# Designing a minibinder for N-hydroxybenzoate hydroxylase

The target was N-hydroxybenzoate hydroxylase from Pseudomonadota, possibly a single domain of it. Its binding site combined strands, helices and loops, and the binder had 73 residues. All structures and outcomes were computed, and none was confirmed by experiment.

Target sequence: MAKVMRAIIVGGGIGGAATALSLARQGIKVMLLEKAHEIGEIGAGIQLGPNAFSALDSLGVGEVARQRAVFTDHITMMDAVSGEEVVHIETGQAFRDHFGGPYAVIHRVDIHATVWEAAQSHPAVEYRTSTQVVDIRQTADDVTVFDDKGNSWTADILIGCDGGKSVVRQSLLGDSPRVTGHVVYRAVVDAADMPDDLRINAPVLWAGPHCHLVHYPLRGGKQYNLVVTFHSREKEEWGVRDAVKKRCSPTLKAFTRVPGRCWISRPPGGAGPPPTASR

Starting binder sequence: MRELILTKKEALDVLKDVADTTKDPKRKRAAELFYDIIAEYPDDQKFTLFVYPKKGGEDDLMIKIDDGYFALL

Folding the sequences together gives this model.
């Protein structure tokens, strides 16, 4: 009888949950370790391209993901200064035929729950919350992780899925996540707080000098995701309100009416959360 | 379809080539705007490019920016 392979996954975010489910479906026993007291996700939306639904289908969760996603009518890019539309792509059947799958947007909480509910229901998946990995020891045959409470776990493979501040990555590579000059302001607003003329069933990217803004619907159009990114020098000379007022089309200035309570950002004068360094 | 993981320099080179060679003014402007966005990222940032070959025309391109924003040129 062949020995069952074992994996440790550090981090219970979307990537960790999807990895856990994928490995478990291949017959691998998984121990998922999450530092937070509960496994979940907070924050903004995410875009799902055609390949994402193929991946979700292979994990057995594609139907649930489709129920929770918003299938937008198009994808739009605007020149933020001129107000001109420079990209418009219909995302209906012709798109699906051309690209081999649909395009959608979804709340991060909803996509995380979709993959995690399936993973935690799988008999090959075990997990521990409130478990902060602080050290790793690797031999030729195995890997062991240690938490901050003296517990340890040993497996055949170790996968780090705990974001840019990964102890696993730092232990193996000896680097720290890069802190960039990006300042990112994120908000999820109820539809009532979204200006009427911007309640568009599409991801809309506004590209301007040293900044860009993305907005799109979530949860059946009941909420809207907003992400504003400023690069380095602009964060010290602009605020979200000033950048929109000074350099952007009249349509984009409507975002100055989004209540301040809707923004997920650092205190005034400070940078927001570091940009996500996706790979 | 092809999926390519690009360095920042490689992504900028692709976008510059699109902007320099296309005859479509909107495709040119879109490529220029994406170039400016990507140029502001750290030098060690990687990008995912999806290439969909197209008979009798310019290939359709999607670029993954951040956590899954996809843009077509």
């Amino acid at each position: 009888m062949a020995k069952v392979m074992r994996a440790i996954i550090v981090g219970g975010g979307i990537g960790g949950a999807a990895t856990a489910l994928s490995l478990a479906r291949q017959g691998i026993k998984v121990m998922l370790l999450e530092k937070a007291h509960e496994i979940g996700e907070i924050g903004a939306g995410i875009q799902l391209g055609p390949n994402a639904f193929s991946a979700l289908d292979s994990l057995g969760v594609g139907e649930v993901a489709r129920q929770r996603a918003v299938f937008t009518d198009h994808i739009t890019m605007m020149d933020a200064v001129s107000g001109e539309e420079v990209v418009h792509i219909e995302t209906g059947q012709a798109f699906r035929d051309h690209f081999g799958g649909p395009y959608a947007v979804i709340h991060r909480v909803d996509i995380h729950a979709t993959v995690w509910e399936a993973a935690q229901s799988h008999p090959a998946v075990e997990y521990r919350t409130s478990t902060q990995v602080v050290d790793i020891r690797q031999t030729a045959d195995d890997v062991t992780v240690f938490d901050d409470k003296g517990n340890s776990w040993t497996a055949d493979i170790l996968i780090g899925c705990d974001g840019g501040k990964s102890v696993v990555r730092q232990s193996l590579l000896g680097d720290s996540p890069r802190v960039t000059g990006h300042v990112v302001y994120r908000a999820v607003v109820d539809a009532a707080d979204m200006p009427d003329d911007l309640r568009i069933n599409a991801p809309v990217l506004w590209a301007g000098p040293h900044c860009h803004l993305v907005h799109y619907p979530l949860r059946g159009g009941k909420q809207y995701n907003l992400v504003v990114t400023f690069h380095s020098r602009e964060k010290e000379e602009w605020g979200v309100r000033d950048a929109v007022k000074k350099r952007c089309s009249p349509t984009l200035k409507a975002f100055t009416r989004v209540p301040g309570r809707c923004w997920i950002s650092r205190p005034p004068g400070g940078a927001g959360p570091p940009p996500t360094a996706s790979r | 379809m092809r999926e390519l993981i690009l360095t920042k320099k490689e992504a900028l080179d692709v976008l510059k080539d699109v902007a320099d060679t296309t005859k479509d003014p909107k495709r040119k402007r879109a490529a220029e705007l994406f170039y400016d966005i990507i140029a502001e990222y750290p030098d060690d940032q990687k990008f995912t490019l999806f290439v969909y070959p197209k008979k009798g025309g310019e290939d359709d391109l999607m670029i993954k920016i951040d956590d899954g924003y996809f843009a077509l040129l």

The binder's second helix lay along target M77, D79, V86 and H212, while its fourth strand ran past target Q47. Each mutant was compared with the parent sequence, meaning the best design up to that point.

## E40D

Shortening the acid in the binder's second helix with E40D improved predicted binding. Aspartate kept the hydrogen bond to target H210 and the contact with H231. The binder also shifted, giving its Y69 a backbone hydrogen bond to target Q47, so the benefit may have arisen elsewhere. This mutant became the parent sequence.

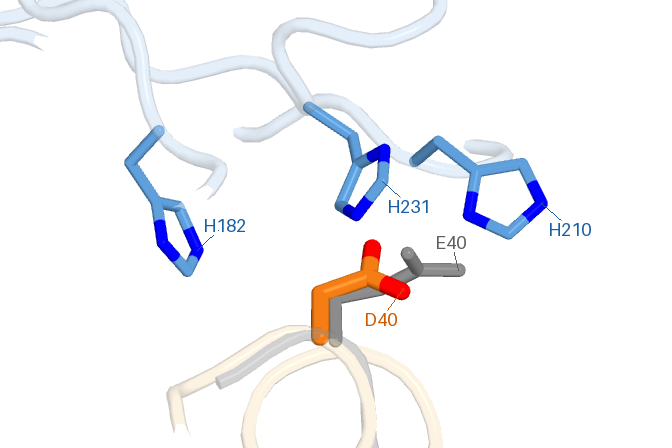
E40D near target H182, H210 and H231, with the old side chain gray, the new one orange and target residues blue. Throughout, dashed lines are the polar contacts of just the one model drawn; the text counts only contacts that most of the models share.

## I37N/P42T/D66Y/G68T

The mutant I37N/P42T/D66Y/G68T ranked lower. In the helix, N37 replaced isoleucine's nonpolar contact at target H212 with hydrogen bonds to that residue and the G208 and C211 backbone. Binder T42 stayed against target T180, Y66 only grazed the surface, and T68 reached target V214. The binder moved and lost the bond from Y69 to target Q47, although no single change could be blamed.

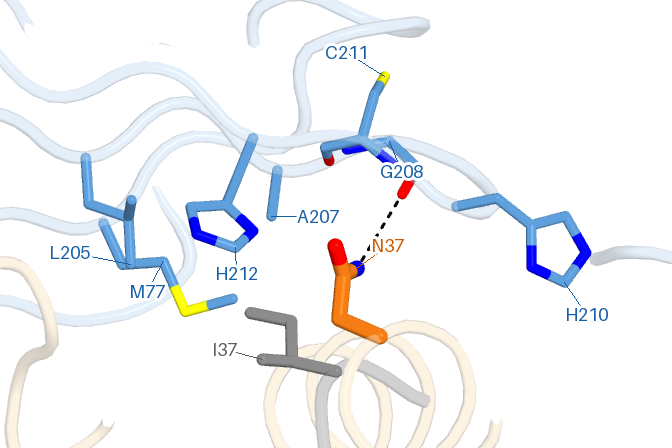
I37N among target G208, H210, C211 and H212.

## I37V/F70M

I37V/F70M was inferior by the score. The smaller V37 still met target H212, but on the fourth strand M70 gave up phenylalanine's contact with target L205 and only brushed Q47 and G49. The bond from binder Y69 to target Q47 disappeared again, suggesting that the strand was less well seated.

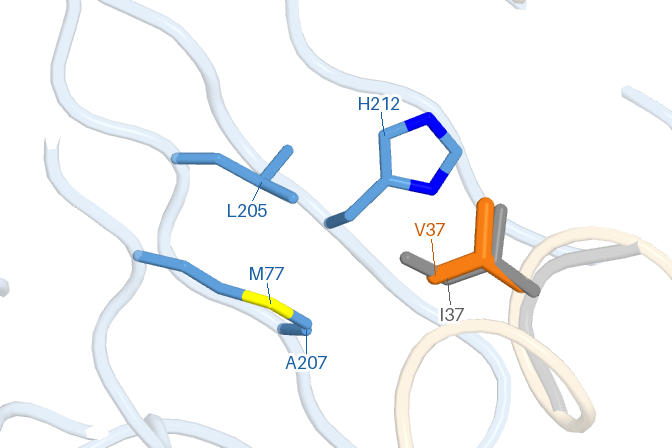
I37V beside target M77, L205, A207 and H212.

## F50Y/F70Y/A71M/L72F

F50Y/F70Y/A71M/L72F was more likely to bind, by the model. Where leucine had made no lasting contact, F72 settled among target I75, I89, F95, F99 and Y103, a hydrophobic pocket suited to an aromatic ring. Binder Y70 lay against target Q47 and G49, whereas Y50 and M71 had no stable partners. The binder shifted, and its G68 formed a hydrogen bond with target Q47, backbone to backbone. The changes shared the credit and entered the parent sequence together.

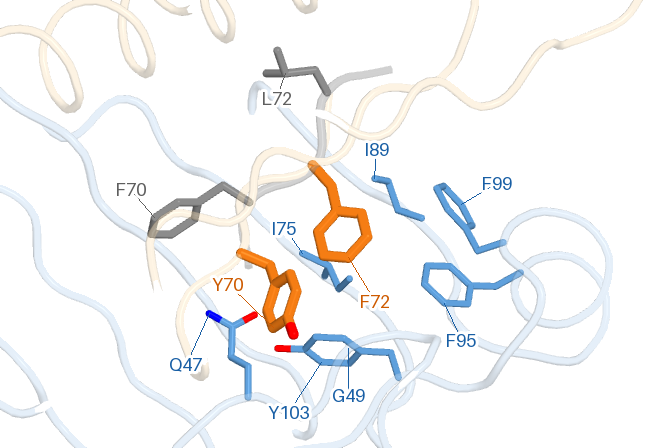
L72F and F70Y with target Q47, G49, I75, I89, F95, F99 and Y103.

## L33A

L33A, in the second helix, greatly reduced predicted binding. Leucine had spanned target M77, D79 and A207, but alanine reached only M77, and binder A30 lost contact with target V86. A large nonpolar side chain here probably anchored the helix.

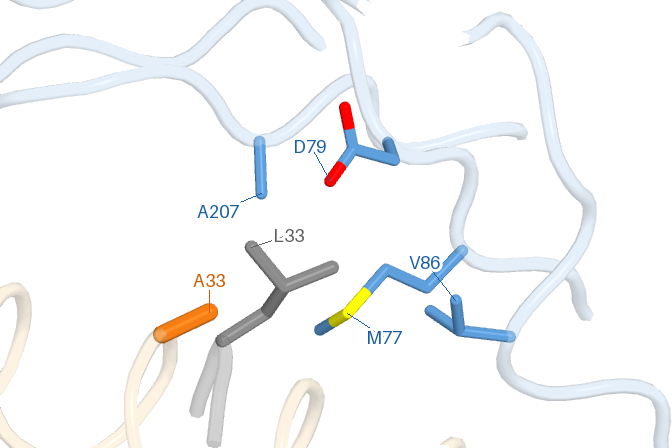
L33A facing target M77, D79, V86 and A207.

## D40A

D40A was predicted to be neutral, and the parent sequence was retained. Alanine gave up the hydrogen bond to target H210 but rested against H182 and H231. The acid thus appeared dispensable, and its earlier shortening may have helped simply by removing bulk.

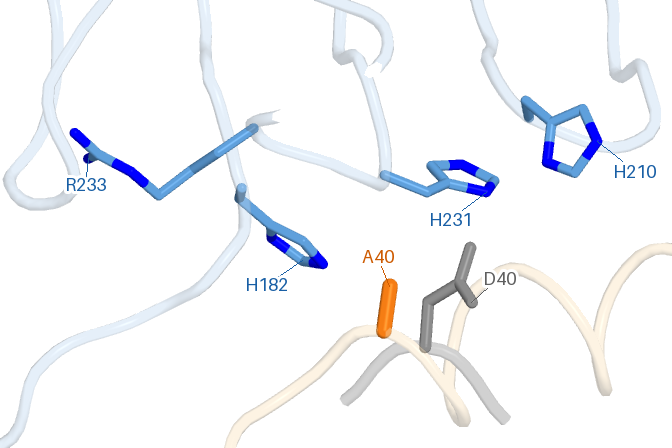
D40A near target H182, H210, H231 and R233.

## R27L/R29K/D60K/Y70T

R27L/R29K/D60K/Y70T ranked far lower. Binder L27 made no persistent contact, and K29 preserved the salt bridge to target D79. On the third strand, K60 stayed against target H98 and F99 but lost aspartate's hydrogen bond to H98, while the small T70 scarcely reached target Q47. Either loss could have contributed, as could the accompanying shift of the binder.

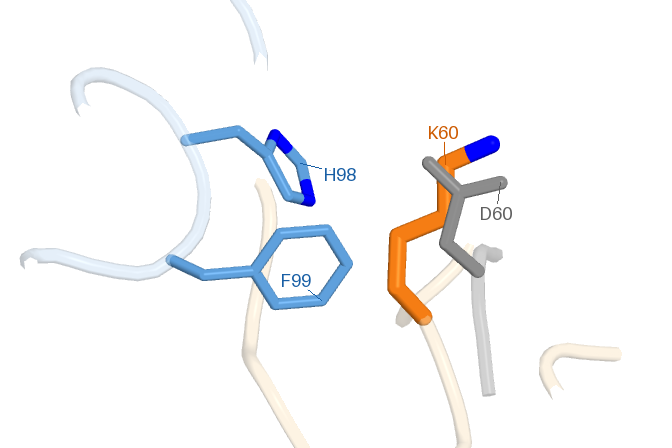
D60K beside target H98 and F99.

## L33R

L33R was predicted to be strongly deleterious. Arginine kept the contact with target M77 and formed a salt bridge to D79, but left A207. Along the same helix, binder K26 and A30 lost target V86, and I37 lost target H212. An ion pair apparently could not replace the nonpolar fit of leucine.

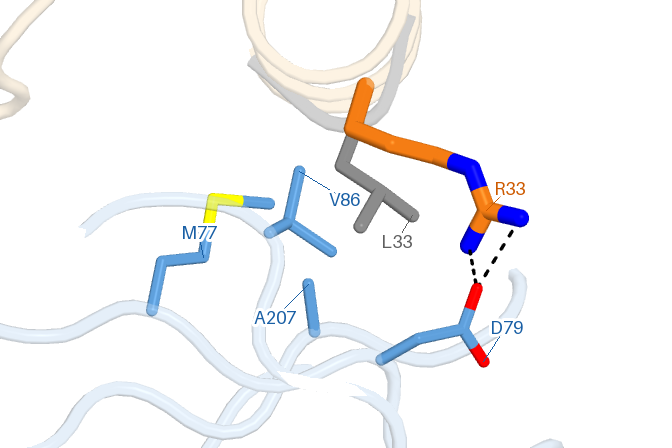
L33R facing target M77, D79, V86 and A207.

## Y70F/F72L

Restoring the original residues with Y70F/F72L left predicted binding essentially unchanged, and the parent sequence stood. Binder F70 made a backbone hydrogen bond to target Q47, and L72 occupied most of the phenylalanine's pocket, missing only target Y103. The earlier gain therefore seemed not to require Y70 and F72, and may have owed something to F50Y or A71M.

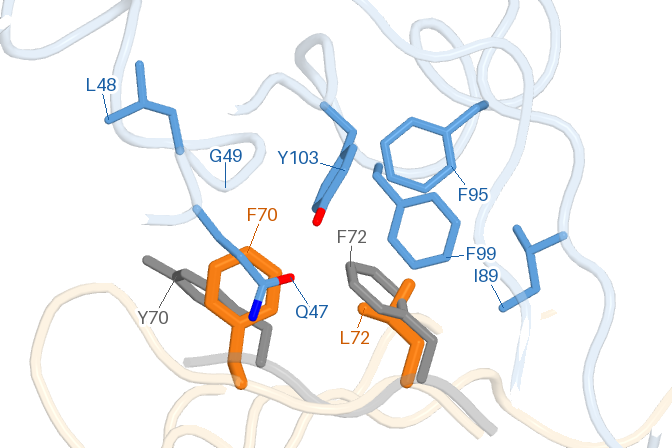
F72L and Y70F with target Q47, L48, G49, I89, F95, F99 and Y103.

## F34V/Q45K

F34V/Q45K was superior by the score and became the parent sequence. In the helix, valine met target M77 as phenylalanine had, while loop position 45 remained clear of the target. Elsewhere, binder Y70 gained a backbone hydrogen bond to target Q47, and M71 reached target L205. A smaller residue at 34 may have let the strand settle, but the changes were not tested separately.

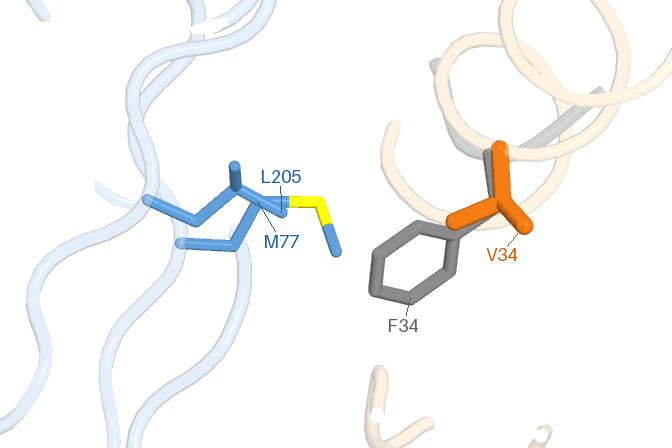
F34V beside target M77 and L205.

## R29Q/K54L/D67S/M71Y

R29Q/K54L/D67S/M71Y was much less likely to bind, by the model. Binder Q29 reduced the salt bridge with target D79 to a hydrogen bond. L54 leaned on target H98, S67 hydrogen-bonded to target R108, and Y71 bonded to target H212 as binder Y69 lost its own bond there. The new contacts may not have repaid the lost charge pairing and the lost backbone-to-backbone bond between binder G68 and target Q47.

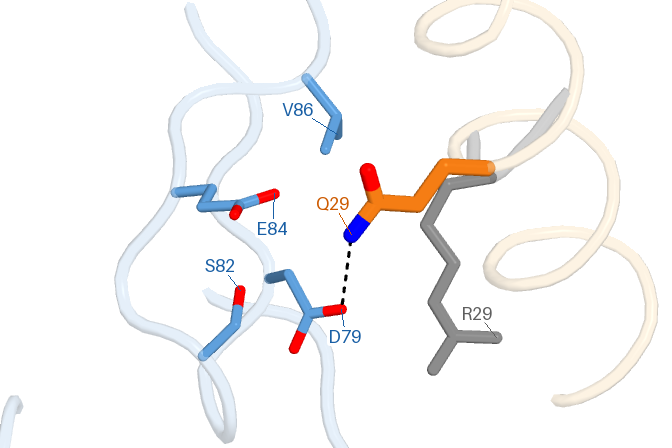
R29Q near target D79, S82, E84 and V86.

## P42L

With P42L, in the loop after the second helix, predicted binding was about the same. Leucine lay against target T180, which proline had only skimmed, but this contact seemed to add little and the change was not kept.

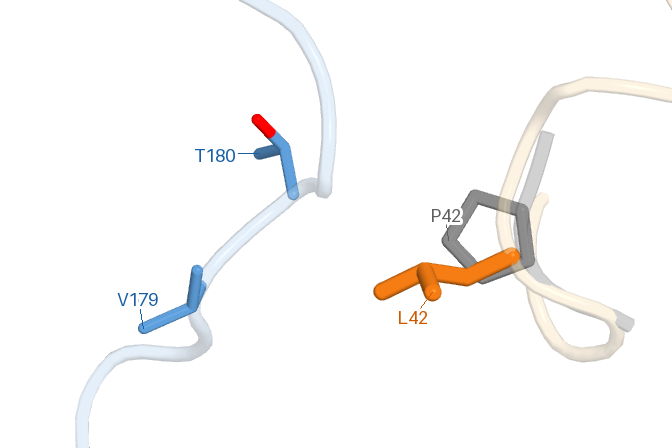
P42L beside target V179 and T180.

## A30L/F72Y

A30L/F72Y ranked much lower. Alanine had sat against target V86, whereas L30 met M77 and V87, and the shifted helix lost the contact between binder L33 and target D79. Binder Y72 stayed in its pocket but lost target I89. Crowding at 30 or a hydroxyl in nonpolar surroundings could each have been responsible.

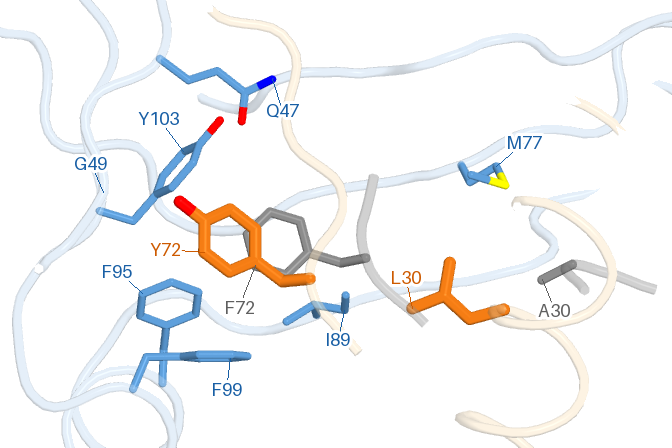
F72Y and A30L with target M77, I89, F95, F99 and Y103.

## A30K

A30K alone sharply reduced predicted binding. The model could not place the binder reliably, so the lysine's contacts were unknown. The result suggested that the space beside target V86 could not accept a long, charged side chain.

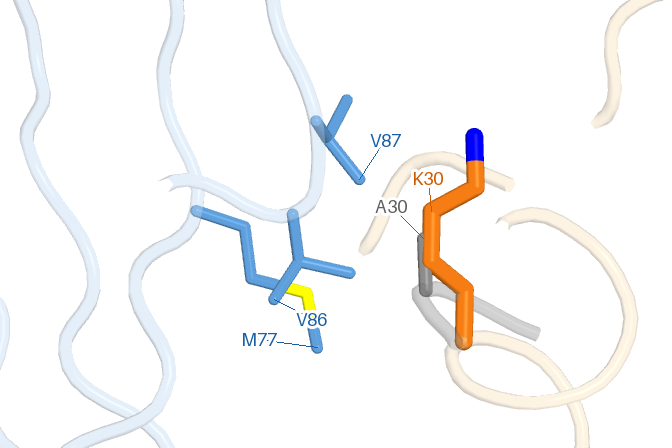
A30K near target M77, V86 and V87.

## K26R/Y70L

K26R/Y70L was predicted to be neutral and was not carried forward. Binder R26 met target V86 as lysine had. L70 kept both the contact and the backbone hydrogen bond with target Q47, so an aromatic ring appeared unnecessary there.

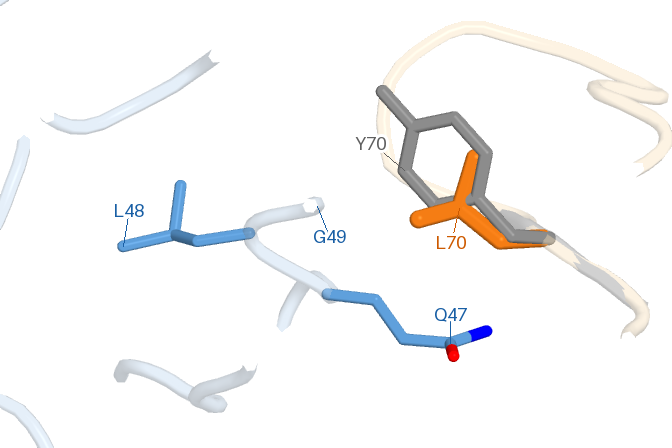
Y70L beside target Q47, L48 and G49.

## The final design

The best design carried F34V/E40D/Q45K/F50Y/F70Y/A71M/L72F. It ranked far higher than the starting binder, and its interface was predicted with confidence.

Final binder sequence: MRELILTKKEALDVLKDVADTTKDPKRKRAAELVYDIIADYPDDKKFTLYVYPKKGGEDDLMIKIDDGYYMFL

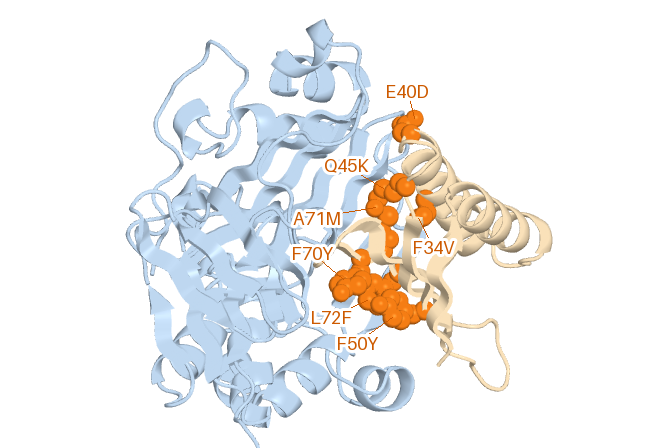
The final complex, with the target pale blue, the binder pale orange and the side chains that differ from the start as orange spheres.

## What this target wants from a binder

The predictions favored a closely fitted second helix, with leucine at binder position 33 across target M77, D79 and A207, and a small alanine at 30 against V86. Alanine or arginine at 33 and lysine at 30 were the clearest substitutions to avoid. Valine suited 34, and either aspartate or alanine served at 40.

On the fourth strand, the predictions favored backbone hydrogen bonds from binder 68 and 70 to target Q47, with tyrosine, phenylalanine or leucine at 70. Phenylalanine or leucine at 72 fitted the pocket around target I89, F95 and F99.

Evidence from combined changes was less certain, but it supported keeping a positive charge at binder 29 for target D79, isoleucine at 37 against H212, and aspartate at 60 for H98. Added hydrogen bonds or salt bridges did not raise predicted binding in mutants that disturbed the existing fit.